Fitting a nanobody to a charged site on a plant glycosyltransferase

A surface crowded with charges poses a problem for any binder, because each charged group taken out of water needs a new partner. This site on Arabidopsis thaliana glycosyltransferase family protein 64 C3 mixes arginines and lysines with carboxylates and scattered nonpolar side chains. All structures described here were computed, and every verdict on binding came from a predicted score for the interface, not from a measurement.

Target sequence: DPDPCDATNQREFQKLRSDQITVLINGYSEYRIPLLQTIVASYSSSSIVSSILVLWGNPSTPDQLLDQLYQNLTQYSPGSASISLIQQSSSSLNARFLPRSSVDTRAVLICDDDVEIDQRSLEFAFSVWKSNPDRLVGTFVRSHGFDLQGKEWIYTVHPDKYSIVLTKFMMMKQDYLFEYSCKGGVEMEEMRMIVDQMRNCEDILMNFVAADRLRAGPIMVGAERVRDWGDARNEEVEERVRDVGLSSRRVEHRKRRGNCIREFHRVMGKMPLMYSYGKVVNSVGEQGLCRKAGKLVFCDRD

Starting nanobody: QVQLQESGGGLVQPGGSLRLSCAASGFTFSDYWMSWVRQAPGEGREWVSDISGSGGYTYYADSVKGRFTIARDNVKNTLYLLMDSLKSDDTAVYYCARELYYDSSGEGYFDYWGQGTQVTVSS

Predicted structure:
């Protein structure tokens, strides 16, 4: 699409496909290509995936490598999902949220090139999203917080609440692509520039957009199996896909994302993020324990 | 082609100072966070410091905080590491690296590296 903010990219929700999703996977690194191929193959095998758009954000990648990547993506992906490889004109993280005329589904799944969840959990997340189409739905969550001692907003993890869904797995109404990229005037322009300056935090900004529009927090869904190759602490990490994993960088990462939250708050003049509580899981039968005939059993079970 | 060339390493006594430089070319330097990463003999790589594209944000590993200063000159497309109060533990090859982005798990990703410059702190 030559103009992603052209009016033809703002499609009526009711005219979009309701039974399937479009997957948008960001890619940049040549040495993460094997992981990317694995993730695309996995998601393409699900009947709920209409199409997968691989958004290649490194403009310096040789055309020959991209041609080979496309051939591999289509060769190794067994489902009926259409697969596209889109070379973006810049390395901006904002570009992952550009609206695209080829997206014809009500829902989009935003995901990274180094994290995968299993098919049943993907389908369950879609079921939860269909019941909550205005909410961000995802499997990986974090929180904003206010540090009273430092008198500043921070990026953190709370054990019992959350406000931020990560792009590791973020399912949303496709309208949010247009809202993020094309709306909001000078405030959104400044916030998108902050994302570019930080080379980080596009996921946090999307959470700001959704929370501000909806006045509600996101929904966390459980996953049965997760593969996270980007986290060096996991046993499945292969040497060639592992970054320089230094523990001191986790502290820097949290501080940098905290800086993003503070900057977005400054630009908007308010804190639209809202807390959500609880995780939706694909399980019906566990309602706590009751004593029956001297034995502890789940209360709605005989 | 993205190129990063480090210089300024050498032999110095404990308590001494060095300034490392990294000349960058082939990309819009001011658009990227840059890092210094070091590797001591027989050890894994250790992240040392990073700096935002504008220079407005800097972060340091605890092992070097207060002794090292990262800086950049976006007119000359050069990254610096000013090292003071050097200790024997600072002996390493120092690499300049361009940051691609952080992933959501907090693992940083560097897509281009310099060849490294040796710093030796010896009495």
């Amino acid at each position: 699409d030559p103009d992603p903010c052209d009016a033809t990219n703002q499609r009526e929700f009711q005219k979009l496909r309701s039974d399937q999703i479009t997957v948008l996977i960001n890619g940049y690194s040549e040495y993460r290509i094997p992981l990317l191929q694995t993730i695309v193959a996995s998601y393409s095998s699900s009947s709920i995936v209409s199409s997968i758009l691989v958004l290649w954000g490194n403009p310096s990648t040789p055309d020959q490598l991209l041609d080979q990547l496309y051939q591999n993506l289509t060769q190794y992906s067994p489902g009926s999902a259409s697969i596209s490889l889109i070379q973006q004109s810049s390395s901006s993280l904002n570009a992952r949220f550009l609206p695209r005329s080829s997206v014809d589904t009500r829902a989009v799944l935003i995901c990274d090139d180094d994290v995968e969840i299993d098919q049943r959990s993907l389908e369950f997340a879609f079921s939860v999203w269909k019941s909550n189409p205005d909410r961000l739905v995802g499997t990986f969550v974090r929180s904003h917080g206010f540090d009273l001692q430092g008198k500043e907003w921070i990026y953190t993890v709370h054990p019992d609440k959350y406000s931020i869904v990560l792009t590791k797995f973020m399912m949303m109404k496709q309208d949010y692509l247009f809202e993020y990229s094309c709306k909001g005037g000078v405030e959104m322009e400044e916030m998108r520039m902050i994302v570019d300056q930080m080379r980080n935090c596009e996921d946090i900004l999307m959470n700001f957009v959704a929370a501000d529009r909806l006045r509600a927090g996101p929904i966390m869904v459980g996953a049965e199996r997760v593969r996270d190759w980007g986290d060096a602490r996991n046993e499945e990490v292969e040497e060639r896909v592992r970054d320089v994993g230094l523990s001191s960088r986790r502290v820097e990462h949290r501080k940098r994302r905290g800086n993003c939250i503070r900057e977005f708050h400054r630009v908007m003049g308010k804190m639209p993020l809202m807390y959500s509580y609880g995780k939706v899981v694909n399980s019906v039968g566990e309602q706590g324990l009751c004593r029956k005939a001297g034995k502890l059993v789940f209360c709605d079970r005989d | 082609q993205v190129q990063l060339q480090e210089s300024g390493g050498g032999l110095v006594q404990p308590g001494g100072s060095l300034r490392l430089s990294c000349a960058a070319s082939g990309f819009t330097f001011s658009d990227y966070w840059m890092s210094w990463v070091r590797q001591a003999p027989g050890e894994g790589r250790e992240w040392v410091s990073d700096i935002s594209g504008s220079g407005g944000y800097t972060y340091y590993a605890d092992s070097v905080k207060g002794r090292f200063t990262i800086a950049r000159d976006n007119v000359k497309n050069t990254l610096y590491l000013l090292m003071d109060s050097l200790k024997s533990d600072d002996t390493a090859v120092y690499y300049c690296a361009r940051e691609l982005y952080y992933d959501s798990s907090g693992e940083g990703y560097f897509d281009y590296w310099g060849q490294g410059t040796q710093v030796t702190v010896s009495s």

Numbering is sequential along each chain. Every substitution was made in the nanobody, and each trial was compared with the best design so far, called the parent sequence.

The first trial, Ser105Arg, replaced a serine in the CDR3 loop that grazed target Lys168, Gly230 and Asp231. It scored slightly below the parent sequence and was dropped. The arginine paired with target Asp114 but lay near target Arg32 and Lys168, and salt bridges elsewhere in the loop were lost, which probably outweighed the gain.

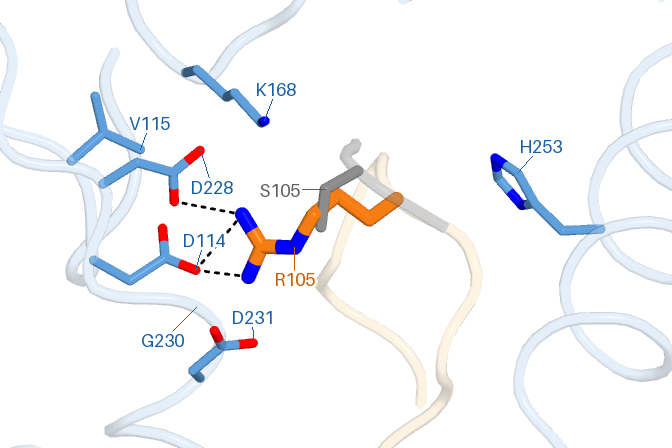
Ser105Arg near target Asp114 and Lys168, with the old side chain gray, the new one orange and target residues blue. The close-ups each come from a single predicted structure, whose polar contacts are dashed; only those that persist from model to model count as bonds in the text.

Tyr101Arg removed a CDR3 ring that rested on target Tyr28 and hydrogen-bonded to target Arg32. Predicted binding was slightly improved, and the variant became the parent sequence. The contacts did not explain this: the arginine sat near the like charges of target Arg249 and Arg256, and nanobody Phe110 left target Val244.

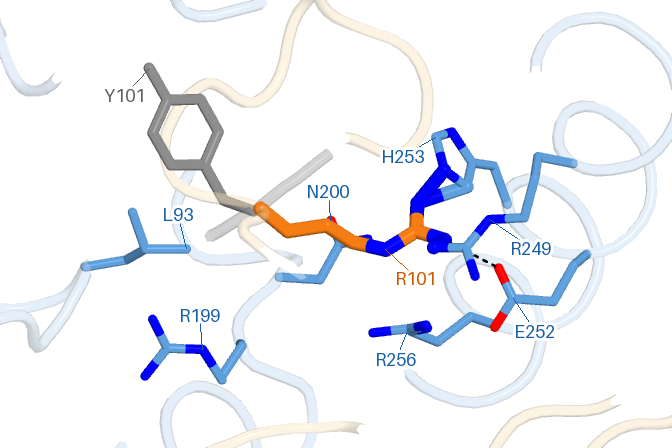
Tyr101Arg near target Arg199, Arg249 and Arg256.

Arg101Tyr/Asp103Gly took that arginine away from its positive neighbors and removed a CDR3 carboxylate lying near target Asp112 and Asp114. Predicted binding was essentially unchanged, so neither was kept. Both new residues made only glancing contacts, suggesting that relief of repulsion was not enough.

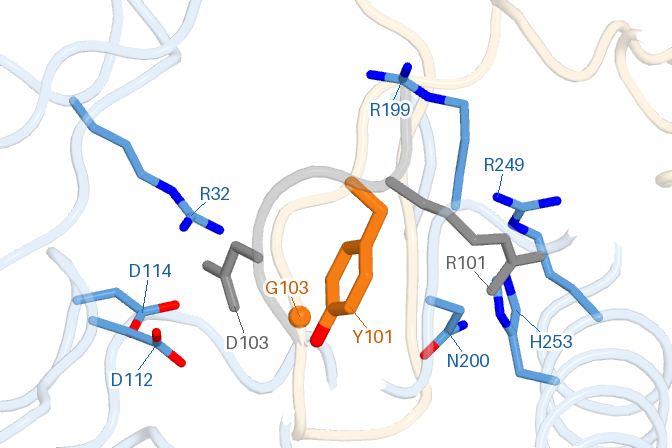
Arg101Tyr/Asp103Gly with target Asp112, Asp114 and Arg199.

Arg101Tyr/Gly106Asp combined the same reversal with replacement of a CDR3 glycine that brushed target Gly230 and His253. The pair ranked about level with the parent sequence, which stayed. In a shifted pose, the tyrosine lay against target Tyr28, Ser91, Leu93 and Arg199, and the aspartate paired with target Arg142. Packing lost by nanobody Tyr59 and Leu100 may have offset these gains.

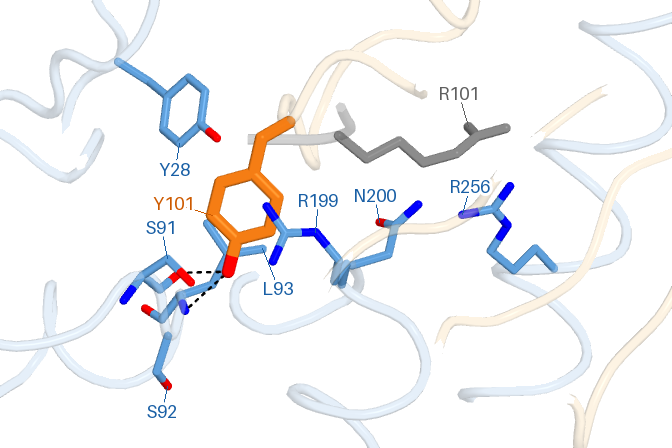
Arg101Tyr with target Tyr28, Ser91 and Leu93.

In Arg101Tyr/Ser104Thr, the second substitution replaced a CDR3 serine hydrogen-bonded to target Thr167. The calculation showed no preference, and the pair was set aside. The pose moved and the threonine bonded to target Arg32 and Asp113, but nanobody Tyr32 and Leu100 lost packing, perhaps an even trade.

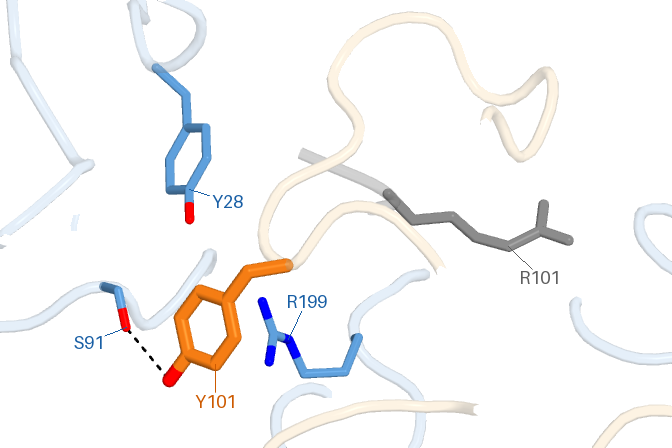
Arg101Tyr near target Tyr28, Ser91 and Arg199, with the old binder overlaid on the new pose.

Arg101Tyr/Tyr112His joined the reversal to a change at the end of CDR3, where the tyrosine had no lasting target contact. Predicted binding was weaker, and the pair was discarded. Nanobody Tyr101 met target Tyr28, while the histidine found no steady partner, leaving the loss unexplained by the contacts.

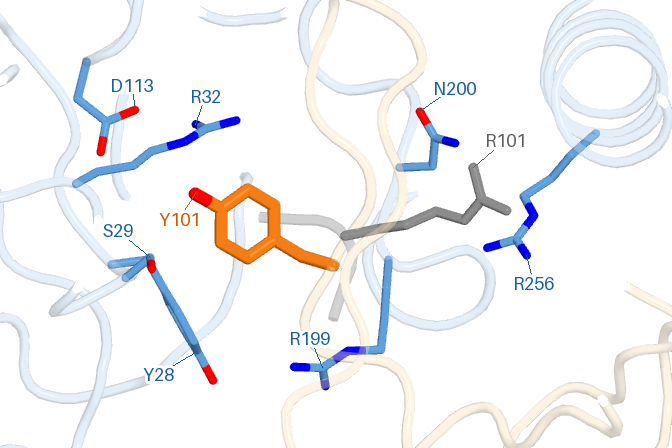
Arg101Tyr with target Tyr28, Arg32 and Arg199.

Arg101Tyr/Ser104Arg in effect moved the arginine to the position that bonded to target Thr167. The ranking hardly moved, and the parent sequence stood. The new arginine formed a salt bridge with target Glu202 but approached target Arg96, so attraction and repulsion may have cancelled.

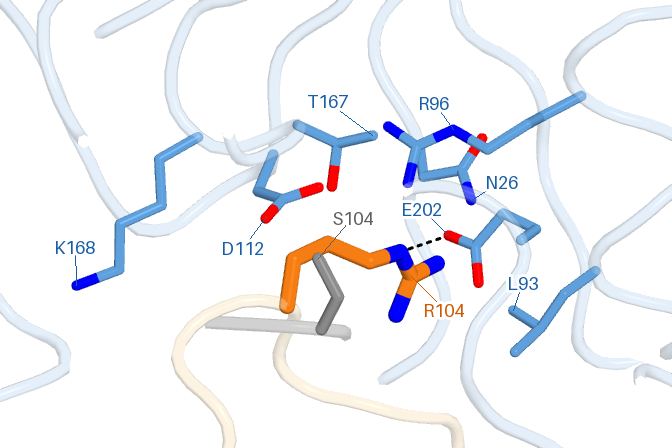
Ser104Arg with target Arg96, Thr167 and Glu202.

Arg101Tyr/Asp103Gly/Ser105Gly/Gly106Ser removed both charges addressed in the third trial and interchanged a serine and a glycine that lightly touched target residues including Lys168 and His253, respectively. This variant ranked higher, and all four substitutions were carried forward. The tyrosine contacted target Leu93, Arg199 and Asn200 and bonded to target Arg257, while the backbone of nanobody Gly105 and Ser106 hydrogen-bonded to target His253. Since the first two substitutions had been neutral as a pair, the interchange probably contributed, alone or with them, perhaps by letting the loop present its backbone to the target.

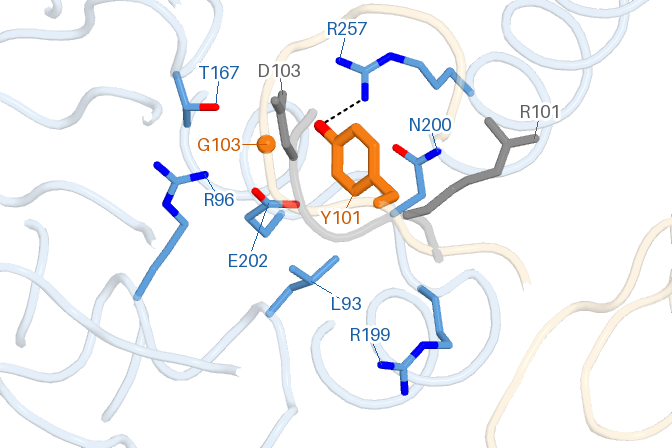
Arg101Tyr and Asp103Gly with target Leu93, Arg199 and Arg257.

Ser106Lys then lengthened a residue whose backbone bonded to target His253. It scored about the same and was not adopted. The lysine kept that bond and formed salt bridges with target Asp112 and Asp114 in a shifted pose. Nearby target Arg32 and the cost of dehydrating a charge may have absorbed the benefit.

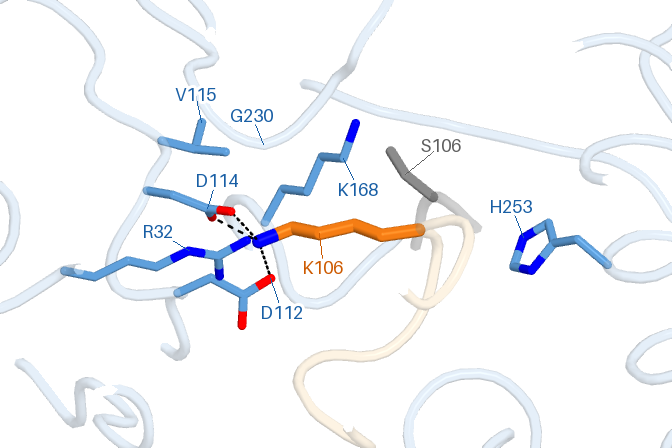
Ser106Lys with target Arg32, Asp112 and Asp114.

Gly108Glu placed a carboxylate at a CDR3 position that skimmed target Arg249. The calculation disfavored it, and glycine was retained. The glutamate lay against that arginine and bonded to target Asn200, but the pose shifted and nanobody Ser106 lost its bond to target His253. The loop may have needed glycine's small size or flexibility.

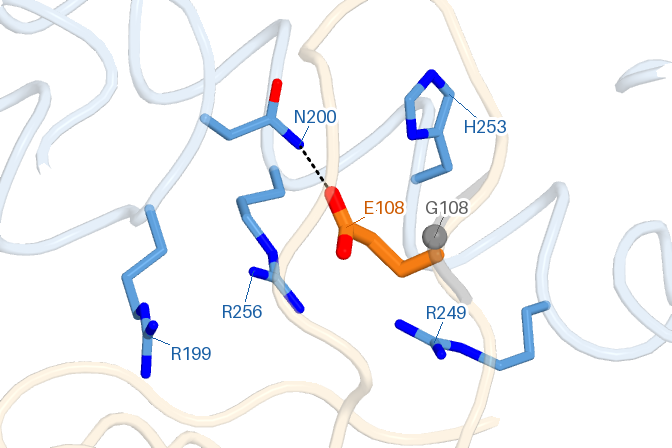
Gly108Glu with target Asn200, Arg249 and His253.

Tyr59Phe/Ser104Gly altered a CDR2 ring lying on target Glu252, Lys255 and Arg256, and a serine whose backbone now bonded to target Asp112. Predicted binding was unchanged, and the pair was not kept. The phenylalanine contacted target Lys255, Arg256 and Asn259, and the glycine backbone bonded to target Glu202 and Arg257. As the pose moved, nanobody Asp62 gained a salt bridge and nanobody Glu99 lost one, possibly balancing out.

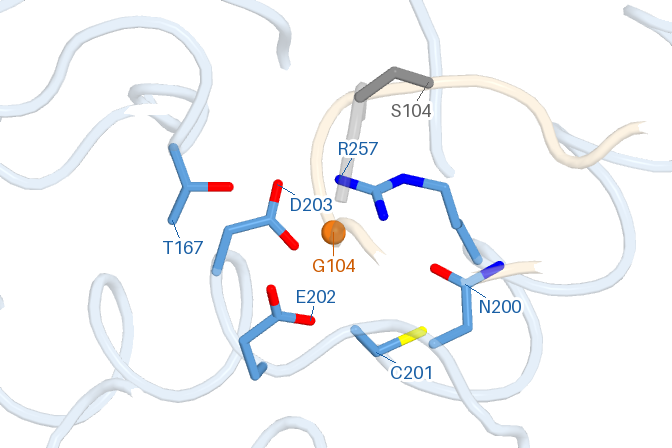
Ser104Gly near target Glu202 and Arg257, with the old binder overlaid on the new pose.

Tyr59Phe alone removed just the hydroxyl from the ring on that target helix. Predicted binding was stronger, giving a new parent sequence. The ring again traded target Glu252 for Asn259, and in the shifted pose nanobody Asp62 paired with target Lys255. A nonpolar ring may have better suited the hydrocarbon stems of target Lys255 and Arg256. By comparison, Ser104Gly appeared to have cancelled this benefit in the preceding trial.

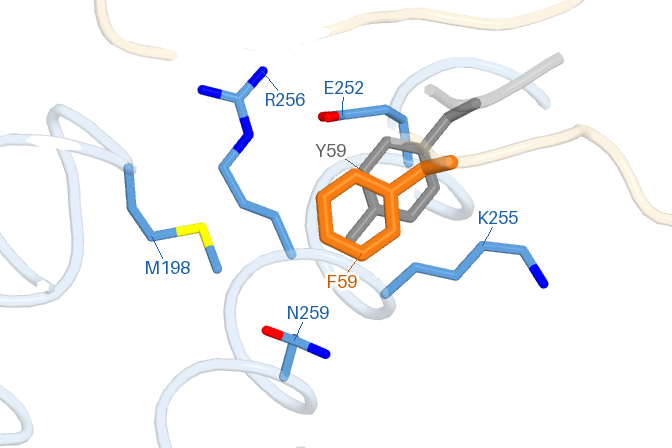
Tyr59Phe with target Lys255, Arg256 and Asn259.

Ser106Lys was tried in this background, where the serine bonded to target Arg32 and Asp114. It ranked alongside the parent sequence and was left out. Salt bridges to target Asp112 and Asp114 formed again, but the lysine remained near target Arg32 and the pose drew nanobody Tyr101 off target Tyr28, a likely counterweight.

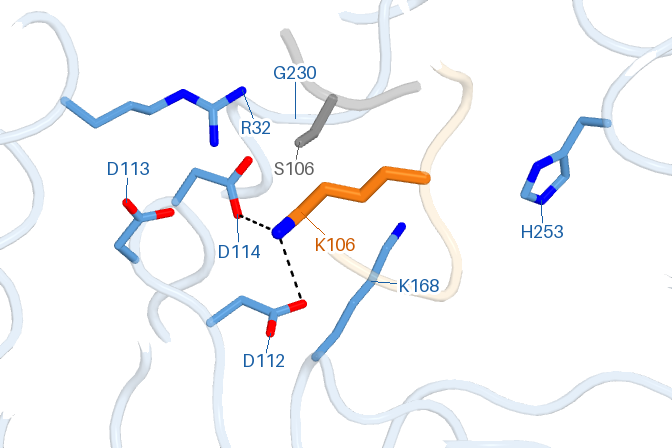
Ser106Lys near target Arg32, Asp112 and Asp114, with the old binder overlaid on the new pose.

Tyr101Phe/Ser104Gly/Ser106Lys repeated that substitution while changing a tyrosine bonded to target Ser91 and Arg199 and a serine now without a steady partner. The calculation was indifferent, and the parent sequence remained. The phenylalanine rested on target Leu93 and Arg199, the glycine bonded to target Glu202, and the lysine found the same aspartates. Lost hydroxyl bonds, and the departure of nanobody Tyr102 from target Tyr28 and Leu93, may have offset these contacts.

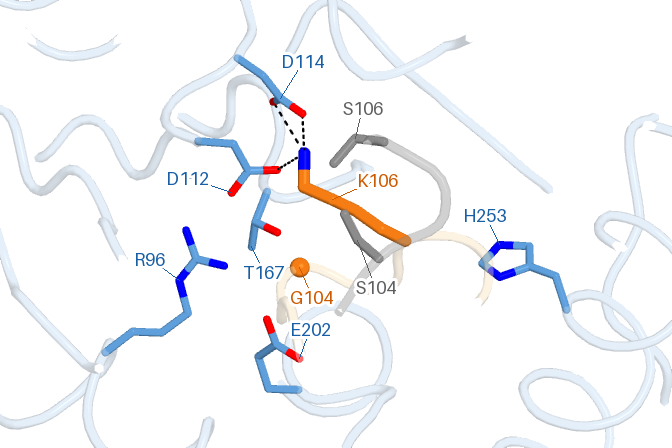
Ser106Lys and Ser104Gly near target Asp112, Asp114 and Glu202, with the old binder overlaid on the new pose.

Tyr109Trp enlarged a CDR3 residue that leaned on target Arg249 and bonded through its backbone to target Asp243. It scored slightly above the parent sequence and replaced it. The tryptophan preserved both contacts and also reached target Val244 and Glu252, so broader packing probably supplied the small gain.

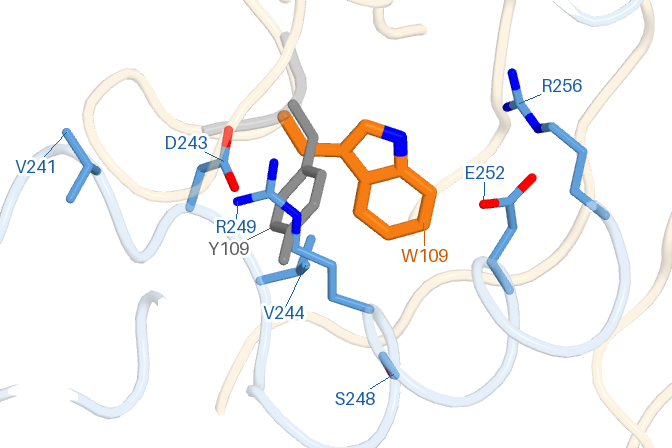
Tyr109Trp with target Val244, Arg249 and Glu252.

Leu100Asn put a polar side chain on a CDR3 residue whose backbone bonded to target Arg199. Predicted binding stayed about level, and leucine was kept. The asparagine only grazed that arginine, while nanobody Tyr101 and Tyr102 left target Tyr28. New contacts made by nanobody Tyr102 and Ser104 may have compensated.

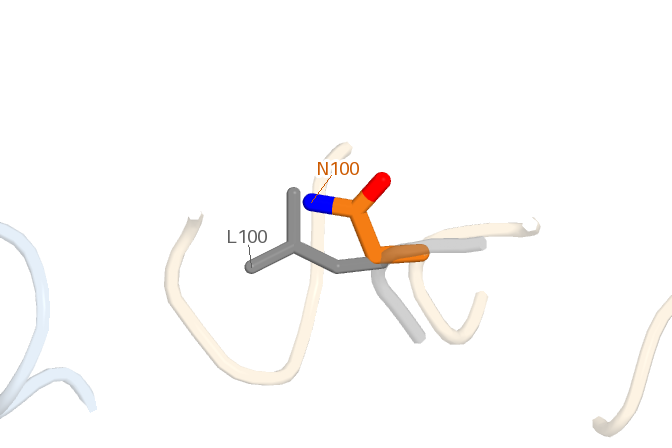
Leu100Asn, with no target residue close enough to be drawn.

The best design carried Tyr59Phe/Asp103Gly/Ser105Gly/Gly106Ser/Tyr109Trp, with position 101 back at tyrosine. It ranked far higher than the starting nanobody, and its interface was predicted with confidence.

Best sequence: QVQLQESGGGLVQPGGSLRLSCAASGFTFSDYWMSWVRQAPGEGREWVSDISGSGGYTFYADSVKGRFTIARDNVKNTLYLLMDSLKSDDTAVYYCARELYYGSGSEGWFDYWGQGTQVTVSS

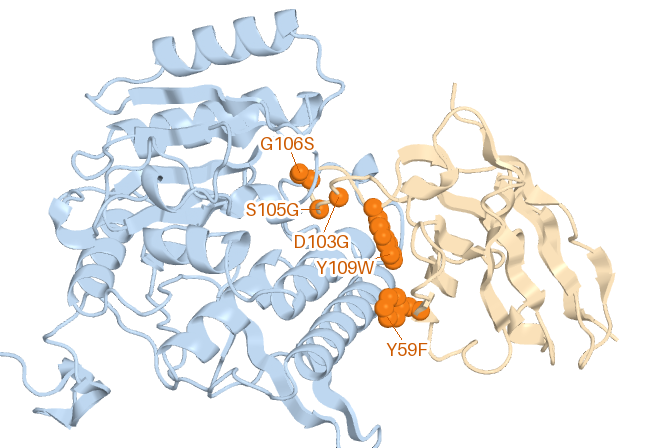
The whole final complex, with the target pale blue, the binder pale orange and side chains that differ from the start as orange spheres.

The predictions favored aromatic rings laid along this target's long charged side chains: phenylalanine at nanobody position 59 against target Lys255 and Arg256 and, by a small margin, tryptophan at 109 against target Arg249 and Val244. Nanobody Trp33, Trp47, Tyr57, Tyr101 and Tyr102 carried much of the remaining modelled packing, while its Asp50 and Glu99 paired with target Arg256 and its Asp62 with target Lys255. Of these, only position 101 was varied, and it also accepted arginine.

Within CDR3, the calculation favored small, uncharged residues from 103 to 106, taken as a group, and glycine over glutamate at 108. It disfavored the variant carrying histidine at 112 and, slightly, arginine at 105. Added charges from 104 to 108 were the main thing to avoid, since no variant carrying one improved predicted binding, even when a new salt bridge formed.